# Nanobody design against Discriminator of mRNA degradation

Target, Discriminator of mRNA degradation (possibly a single domain of it): MSRLNFTGKKVKVKSSGKCMLSVWRFDEDREYEILMDRQNDLHISDNRCLALCLCITEDGKRLYALGVESIYSIEVIK

Starting nanobody, numbered sequentially along the chain: QVQLVETGGGLVQPGGSLRLSCTASGFTFSSSVMTWYRQAPGKQRELVAVILPSGKEKNYTDSVRGRFTISRDNTKNMVYLQMNSLKPEDTAVYYCNVAGKNSWGQGTQVTVSS

The two are predicted to dock like this:
């Protein structure tokens, strides 16, 4: 499963409503472009251009932010 | 390639202090959001502290707020966790990382026991 299948696609970020550790600013209705960094890892940039790195699930179909899954849910749009 | 080396762990009595260090390489450290995680035996890894690239914005999980201080030195590519007023429930392996990445060092063991 290739990281290239996600690069250039958009996501929406859903918050659980408990952002006690969160320093990222995402709007739930806003779409964020998936980019690849120099280490070939996927990320999105929040409203202040702060990166949040994304991992691909073992089945290759979904994305998640490791360590903050309880705060942020990642929904791939296209 | 990303490398993360955690040091500074040890055995301390309740109420004691430790300072953890993390040396990072293989990525642009000064523009990265850095984190400390911990994992106790049989439990999921949990986020403990977060620090933004400037070092001015920080946040903590509630169980450590007021006791732990995260800091960074962008000239040395290092992240620190000053842990004060340690409790037995702080016993875990501590890891630093770039937020959201699945690249891990060996971690450093912190054991708080009388």
């Amino acid at each position: 499963m290739s990281r290239l299948n996600f690069t250039g696609k958009k996501v929406k970020v859903k918050s659980s409503g408990k952002c006690m550790l969160s320093v990222w600013r995402f709007d739930e209705d806003r779409e964020y472009e998936i980019l690849m960094d120099r280490q070939n890892d996927l990320h999105i940039s929040d409203n202040r251009c702060l990166a949040l790195c994304l991992c691909i699930t073992e089945d290759g179909k979904r994305l998640y932010a490791l360590g903050v899954e309880s705060i942020y849910s990642i929904e791939v749009i296209k | 390639q990303v490398q993360l080396v955690e040091t500074g762990g040890g055995l301390v009595q309740p109420g004691g202090s430790l300072r953890l260090s993390c040396t990072a390489s293989g990525f642009t450290f000064s523009s990265s959001v850095m984190t400390w995680y911990r994992q106790a035996p049989g439990k999921q890894r949990e986020l403990v502290a977060v620090i933004l690239p400037s070092g001015k914005e920080k946040n903590y999980t509630d169980s450590v707020r007021g006791r732990f201080t995260i800091s960074r030195d962008n000239t040395k590519n290092m992240v620190y966790l000053q842990m004060n007023s340690l409790k037995p429930e702080d016993t875990a392996v501590y890891y630093c990382n770039v937020a959201g990445k699945n690249s891990w060092g060996q971690g450093t063991q912190v054991t708080v026991s009388s």

All structures and outcomes described here were predicted by computation, not measured.

Mutant 1. The binder was changed by G100->W in CDR3, and predicted binding was impaired. The glycine had only grazed target C53, C55 and L66, and with tryptophan the nanobody could not be placed reliably on the target. The loop probably had too little room for a large, rigid ring. The starting design remained the parent sequence.

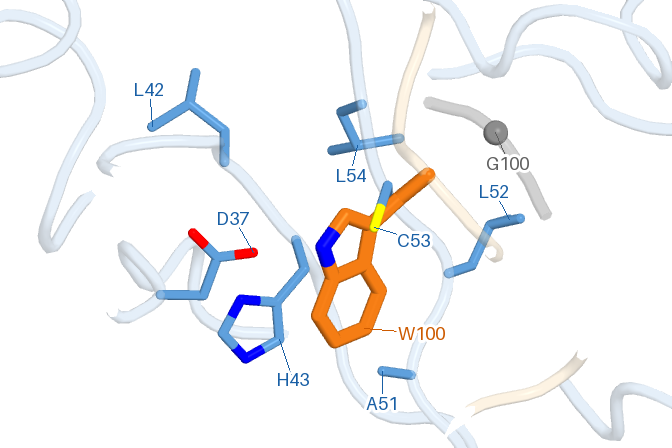
G100->W laid onto the earlier pose near target A51, L52 and C53, with the old side chain in gray, the new one in orange and target residues in blue. Dashes in these pictures mark polar contacts in a single prediction; the description keeps to bonds found in a majority of the models.

Mutant 2. With G26->T in CDR1, the modelled complex seemed more tightly bound. The glycine's backbone hydrogen bond to target Q39 gave way to light contact with target D37 and Q39, and the pose shifted. Binder S25 gained a backbone hydrogen bond to target Q39, binder F27 settled against target R38, and binder S31 bonded backbone to backbone with target A51. These gains apparently outweighed the lost contacts of binder Y37 with target L66 and G67, and of binder V50 with target V23. The mutation entered the parent sequence.

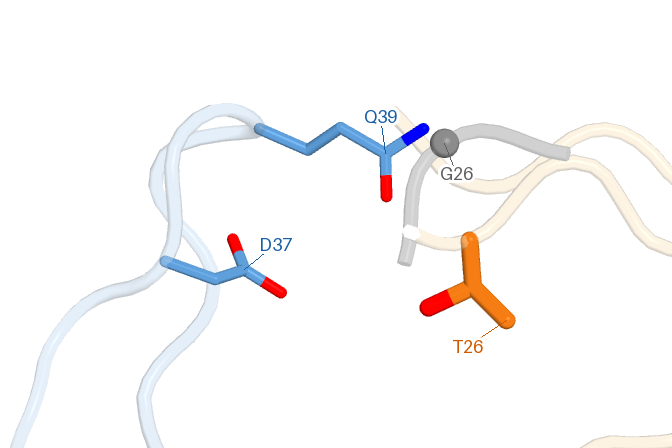
G26->T beside target D37 and Q39, with the old binder laid onto the new pose.

Mutant 3. The mutation evaluated was T35->E in CDR1, and the result was predicted to be a far looser binder than the parent sequence. The threonine had been just within reach of target L21, whereas the glutamate mutant had no dependable binding pose. A longer, charged side chain may have been hard to accommodate beside that hydrophobic residue.

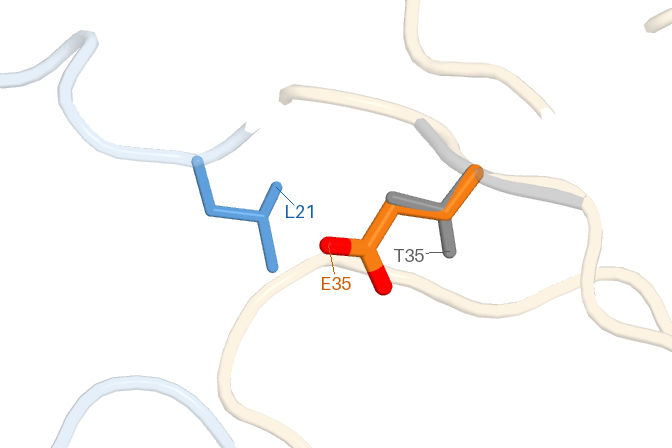
T35->E laid onto the earlier pose, next to target L21.

Mutant 4. CDR3 was changed by A99->S, and a large impairment of predicted binding followed. The alanine had rested against target W24, and with serine the arrangement of the complex became uncertain. Serine adds only a hydroxyl, but burying one without a hydrogen-bond partner is costly, which may explain the sensitivity of this site.

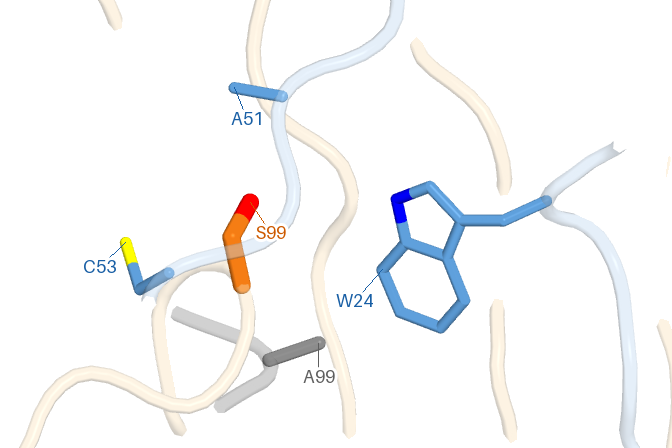
A99->S with target W24, A51 and C53.

Mutant 5. With F27->L in CDR1, the complex seemed more loosely bound in the prediction. The phenylalanine had lain against target R38 and Q39, while leucine kept no consistent contact, and binder V50 also lost its packing against target M20. Leucine probably lacked the reach of the aromatic ring.

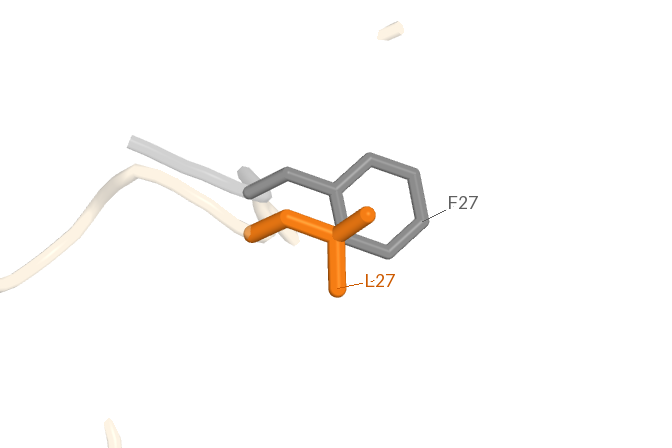
F27->L, with the old binder laid onto the new pose and no target residue close enough to draw.

Mutant 6. Evaluation of T28->D in CDR1 gave a looser predicted binder than the parent sequence. Threonine had packed against target H43, but aspartate found no lasting partner. The pose shifted, restoring the starting contacts of binder Y37 and V50 while separating binder V33 from target V23. The backbone hydrogen bonds from binder S25 and S31 to target Q39 and A51 also disappeared, suggesting that the threonine had helped hold CDR1 in place.

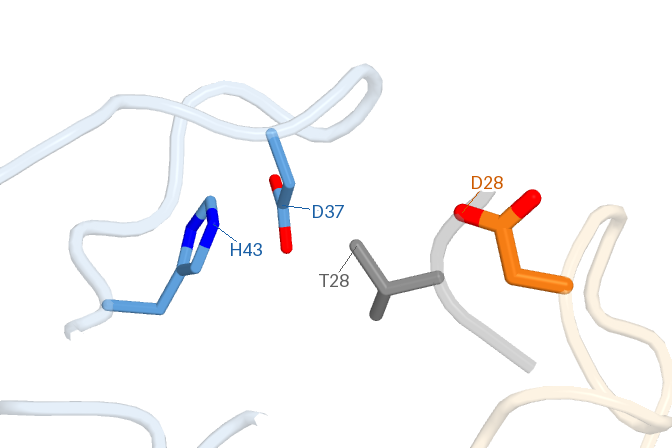
T28->D near target D37 and H43.

Mutant 7. The binder was changed by T35->L, and computed binding was severely impaired. Leucine did not keep the threonine's faint contact with target L21, and binder F27 came away from target R38. Since a charged and a hydrophobic replacement both fared badly, the small size or branched shape of threonine may have mattered for the nanobody's own structure.

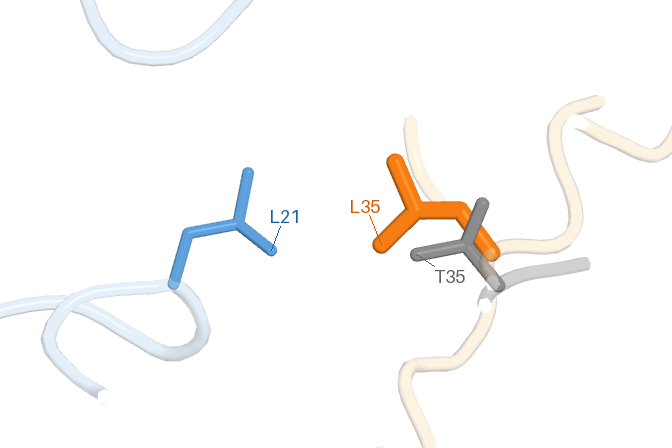
T35->L beside target L21.

Mutant 8. With F27->W, the modelled complex seemed about as tightly bound as before. Tryptophan lay against target D37 and R38, where phenylalanine had met R38 and Q39. The larger ring apparently traded one neighbour for another while preserving the arginine contact that leucine had lost. The parent sequence kept phenylalanine.

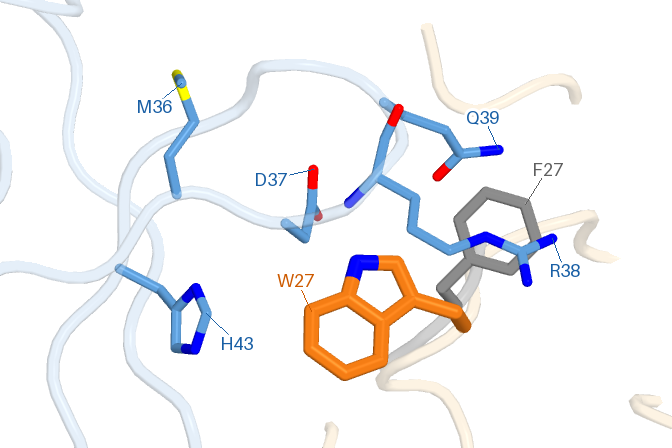
F27->W with target D37, R38, Q39 and their neighbours.

Mutant 9. The mutation under evaluation was L52->P in CDR2, and the resulting nanobody was expected to bind more loosely than the parent sequence. Leucine had touched both V23 and L50 of the target, while proline reached only V23. In a shifted pose, binder Y37, V50 and N59 gained packing against target G67, V23 and L21, respectively. However, the backbone bonds of binder S25 and S31 were lost, as was the contact of binder V50 with target M20. Proline's short ring and constrained backbone may both have contributed.

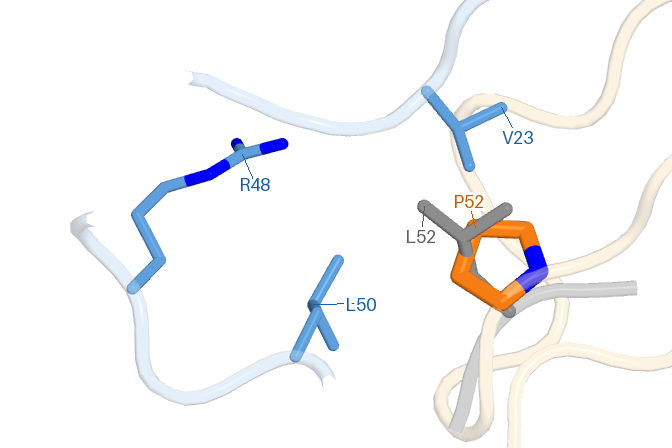
Binder L52->P near target V23, R48 and L50.

Mutant 10. CDR1 was changed by S31->V, and predicted binding was enhanced. Both residues made the same backbone-to-backbone hydrogen bond with target A51, so the contacts did not explain the gain. Valine favors an extended backbone and might have steadied that pairing. The mutation joined G26->T in the parent sequence.

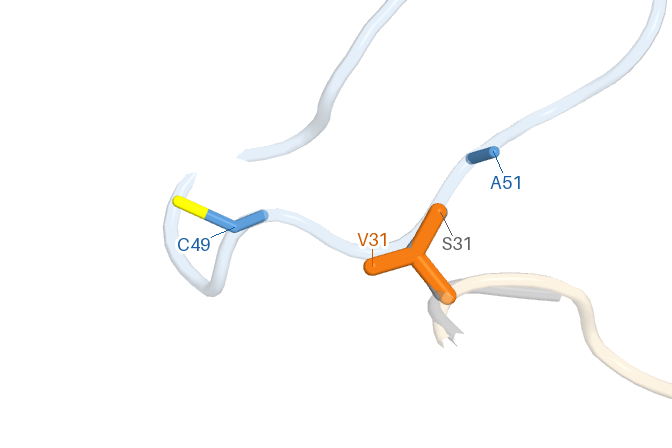
S31->V beside target C49 and A51.

Mutant 11. With T26->R, the predicted complex seemed far more loosely bound. Threonine had brushed target D37 and Q39, and arginine brushed only Q39. The pose shifted and binder Y37 and V50 recovered their starting contacts, but binder S25, F27 and V31 lost their hold on target Q39, R38 and A51. This reversed the exchange seen with G26->T, suggesting that the position acted mainly through the placement of CDR1.

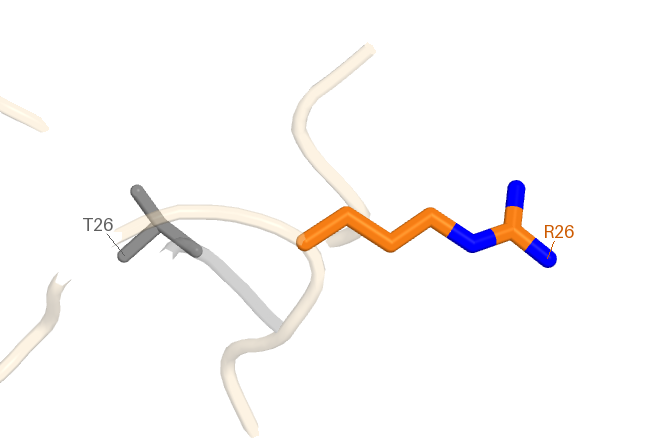
T26->R, with the old binder laid onto the new pose and no target residue near enough to show.

Mutant 12. When F27->E was evaluated, it gave a tighter predicted binder than the parent sequence. Phenylalanine had simply packed against target R38. Glutamate packed against target D37 and R38, formed a salt bridge with the arginine and hydrogen-bonded to its backbone. These polar interactions appeared to outweigh the repulsion from the nearby negative charge of target D37. The mutation was carried forward.

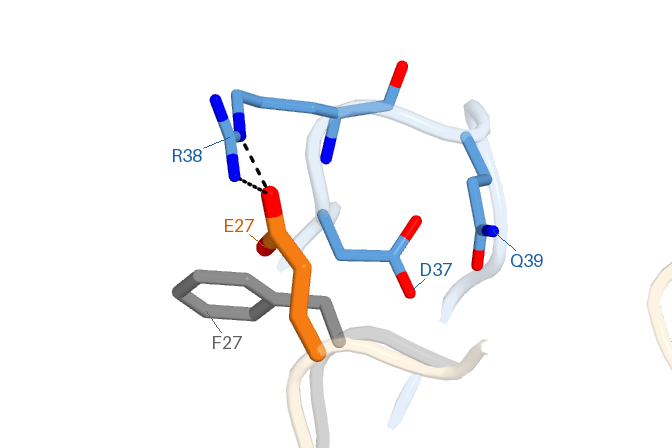
F27->E with target D37, R38 and Q39.

Mutant 13. The binder was changed by V50->I in CDR2, and an enhancement of computed binding followed. Isoleucine sat against target M20 and L21, as valine had, and binder framework residue W104 gained packing against target L66. The extra carbon may have filled the space beside the methionine and leucine more completely. This mutant became the parent sequence.

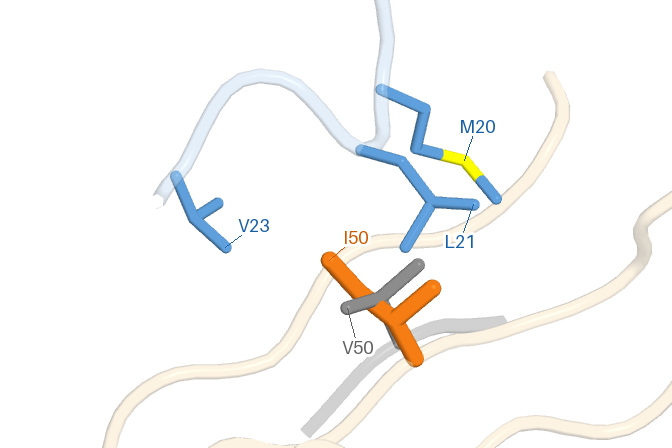
V50->I near target M20, L21 and V23.

Mutant 14. With G100->T, the complex seemed about as tightly bound in the model as with the parent sequence. Threonine kept the glycine's backbone bond to target L66, added a hydrogen bond to the backbone of target C53, and packed against target W24, L52, A65 and L66. Binder E57 gained a salt bridge with target R48, and binder A99 met target L21. In exchange, binder V98 and A99 lost their packing and backbone bond, respectively, with target C53, and binder W104 left target L66. Gains and losses apparently cancelled, and glycine was retained.

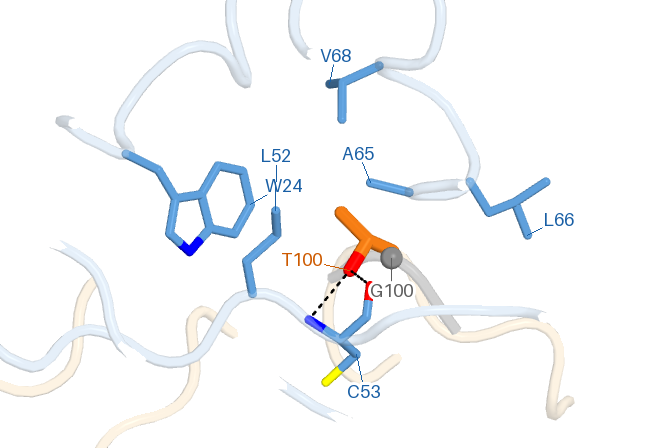
G100->T among target W24, L52, C53, A65 and L66.

Mutant 15. The mutation evaluated was K101->V in CDR3, and it yielded a much looser predicted binder than the parent sequence. Lysine had packed against target D41 and C53 and formed a salt bridge with D41, despite lying near the positive charge of target R3. With valine, no trustworthy pose emerged. A short, neutral side chain cannot form that ion pair, which was a likely cause.

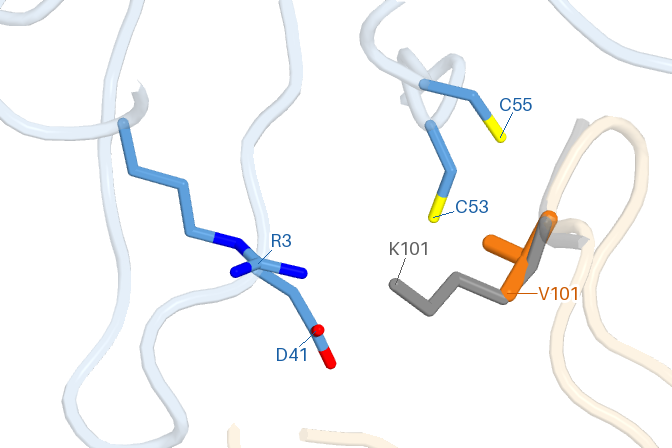
K101->V laid onto the earlier pose, near target R3, D41, C53 and C55.

Mutant 16. CDR2 was changed by I50->K, and predicted binding was greatly impaired. Isoleucine had nestled against target M20 and L21, but the lysine mutant could not be positioned with confidence. That hydrophobic patch probably offered nothing to compensate for drawing a charge out of water.

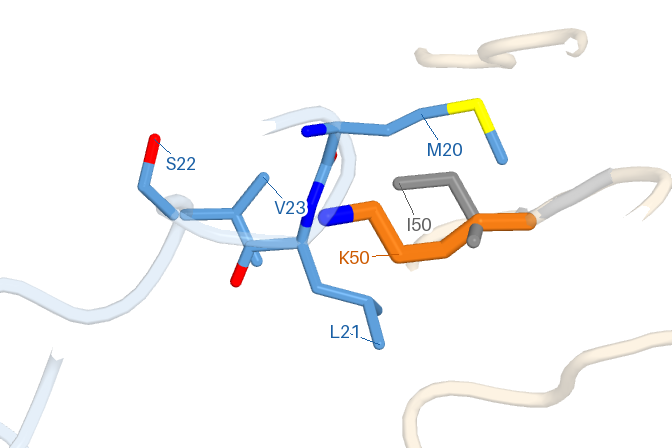
I50->K laid onto the earlier pose, beside target M20, L21, S22 and V23.

Mutant 17. With N102->W in CDR3, the computed complex seemed far more loosely bound. Tryptophan still touched target L66 but lacked the asparagine's hydrogen bond to target Y64. Although binder E57 gained a salt bridge with target R48, binder V98 and A99 lost their contacts with target C53, and binder W104 parted from target L66. G100->T had caused the same losses elsewhere, but here the bulky ring seemed to offer little in return.

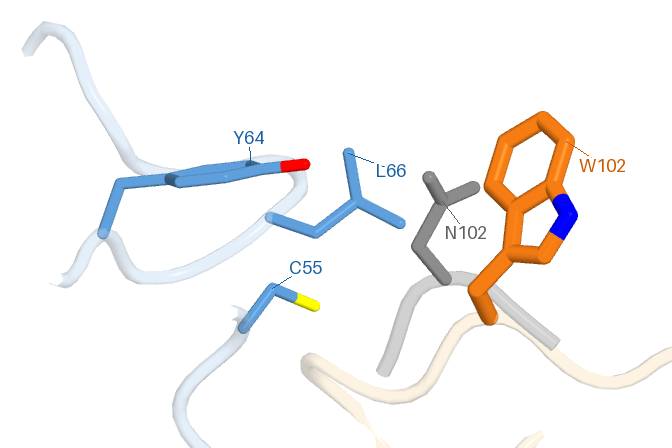
N102->W with target C55, Y64 and L66.

Mutant 18. Evaluation of G100->K gave a nanobody expected to bind far more loosely than the parent sequence. Glycine had bonded backbone to backbone with target L66, whereas lysine left the binding pose unresolved. Together with the tryptophan and threonine mutants, this suggested a confined, largely nonpolar site that could admit a small side chain but not a long or bulky one.

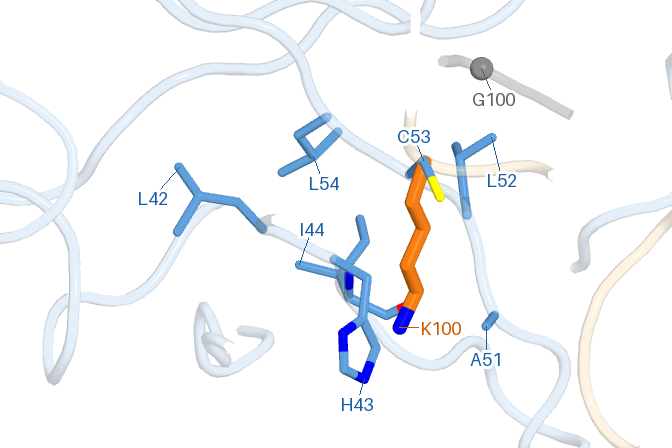
G100->K laid onto the earlier pose, near target H43, A51, L52 and C53.

Mutant 19. The binder was changed by I50->S, and modelled binding was heavily impaired. Serine only skimmed target M20 and L21, where isoleucine had packed, and binder V98 and A99 lost their contacts with target C53. A small polar residue probably left the hydrophobic patch poorly covered, with effects reaching CDR3. The parent sequence kept isoleucine.

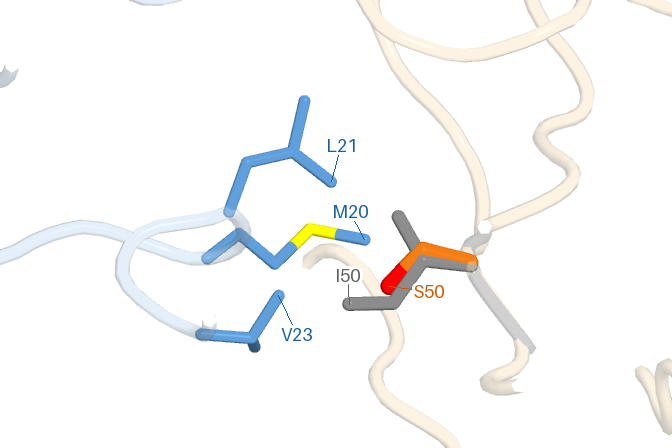
I50->S beside target M20, L21 and V23.

The best design overall carried G26->T + F27->E + S31->V + V50->I. It was predicted to bind far better than the starting nanobody, and its interface was modelled with confidence.

Final sequence: QVQLVETGGGLVQPGGSLRLSCTASTETFSVSVMTWYRQAPGKQRELVAIILPSGKEKNYTDSVRGRFTISRDNTKNMVYLQMNSLKPEDTAVYYCNVAGKNSWGQGTQVTVSS

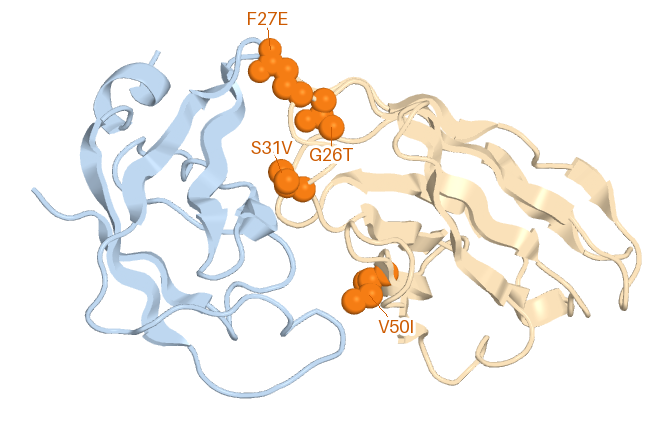
The whole final complex, with the target in pale blue, the binder in pale orange and the side chains that differ from the start as orange spheres.

Against this target, the predictions favored a binder that engaged three areas. In and around CDR1, they favored backbone hydrogen bonds from binder positions 25 and 31 to target Q39 and A51, with compact, branched side chains along the loop: threonine at 26 and 28, and valine at 31. Binder position 27 did best as a glutamate paired with target R38, ahead of the aromatic residues and leucine.

Around CDR2, they favored hydrophobic cover, with binder I50 and framework L47 on target M20 and L21, binder L52 on target V23, and binder P53 on target L50. In CDR3, they favored alanine at 99 against target W24, a small residue (glycine or threonine) at 100, lysine at 101 to pair with target D41, and asparagine at 102 to hydrogen-bond with target Y64. Backbone bonds to target C53 and L66 also tied down this loop in the best design.

The predictions argued against lysine or serine at binder position 50, a hydroxyl at 99, long or bulky residues at 26, 100 and 102, and a short neutral residue at 101. They also disfavored aspartate at 28, proline at 52, and either larger replacement for binder T35, even though that threonine made almost no contact with the target.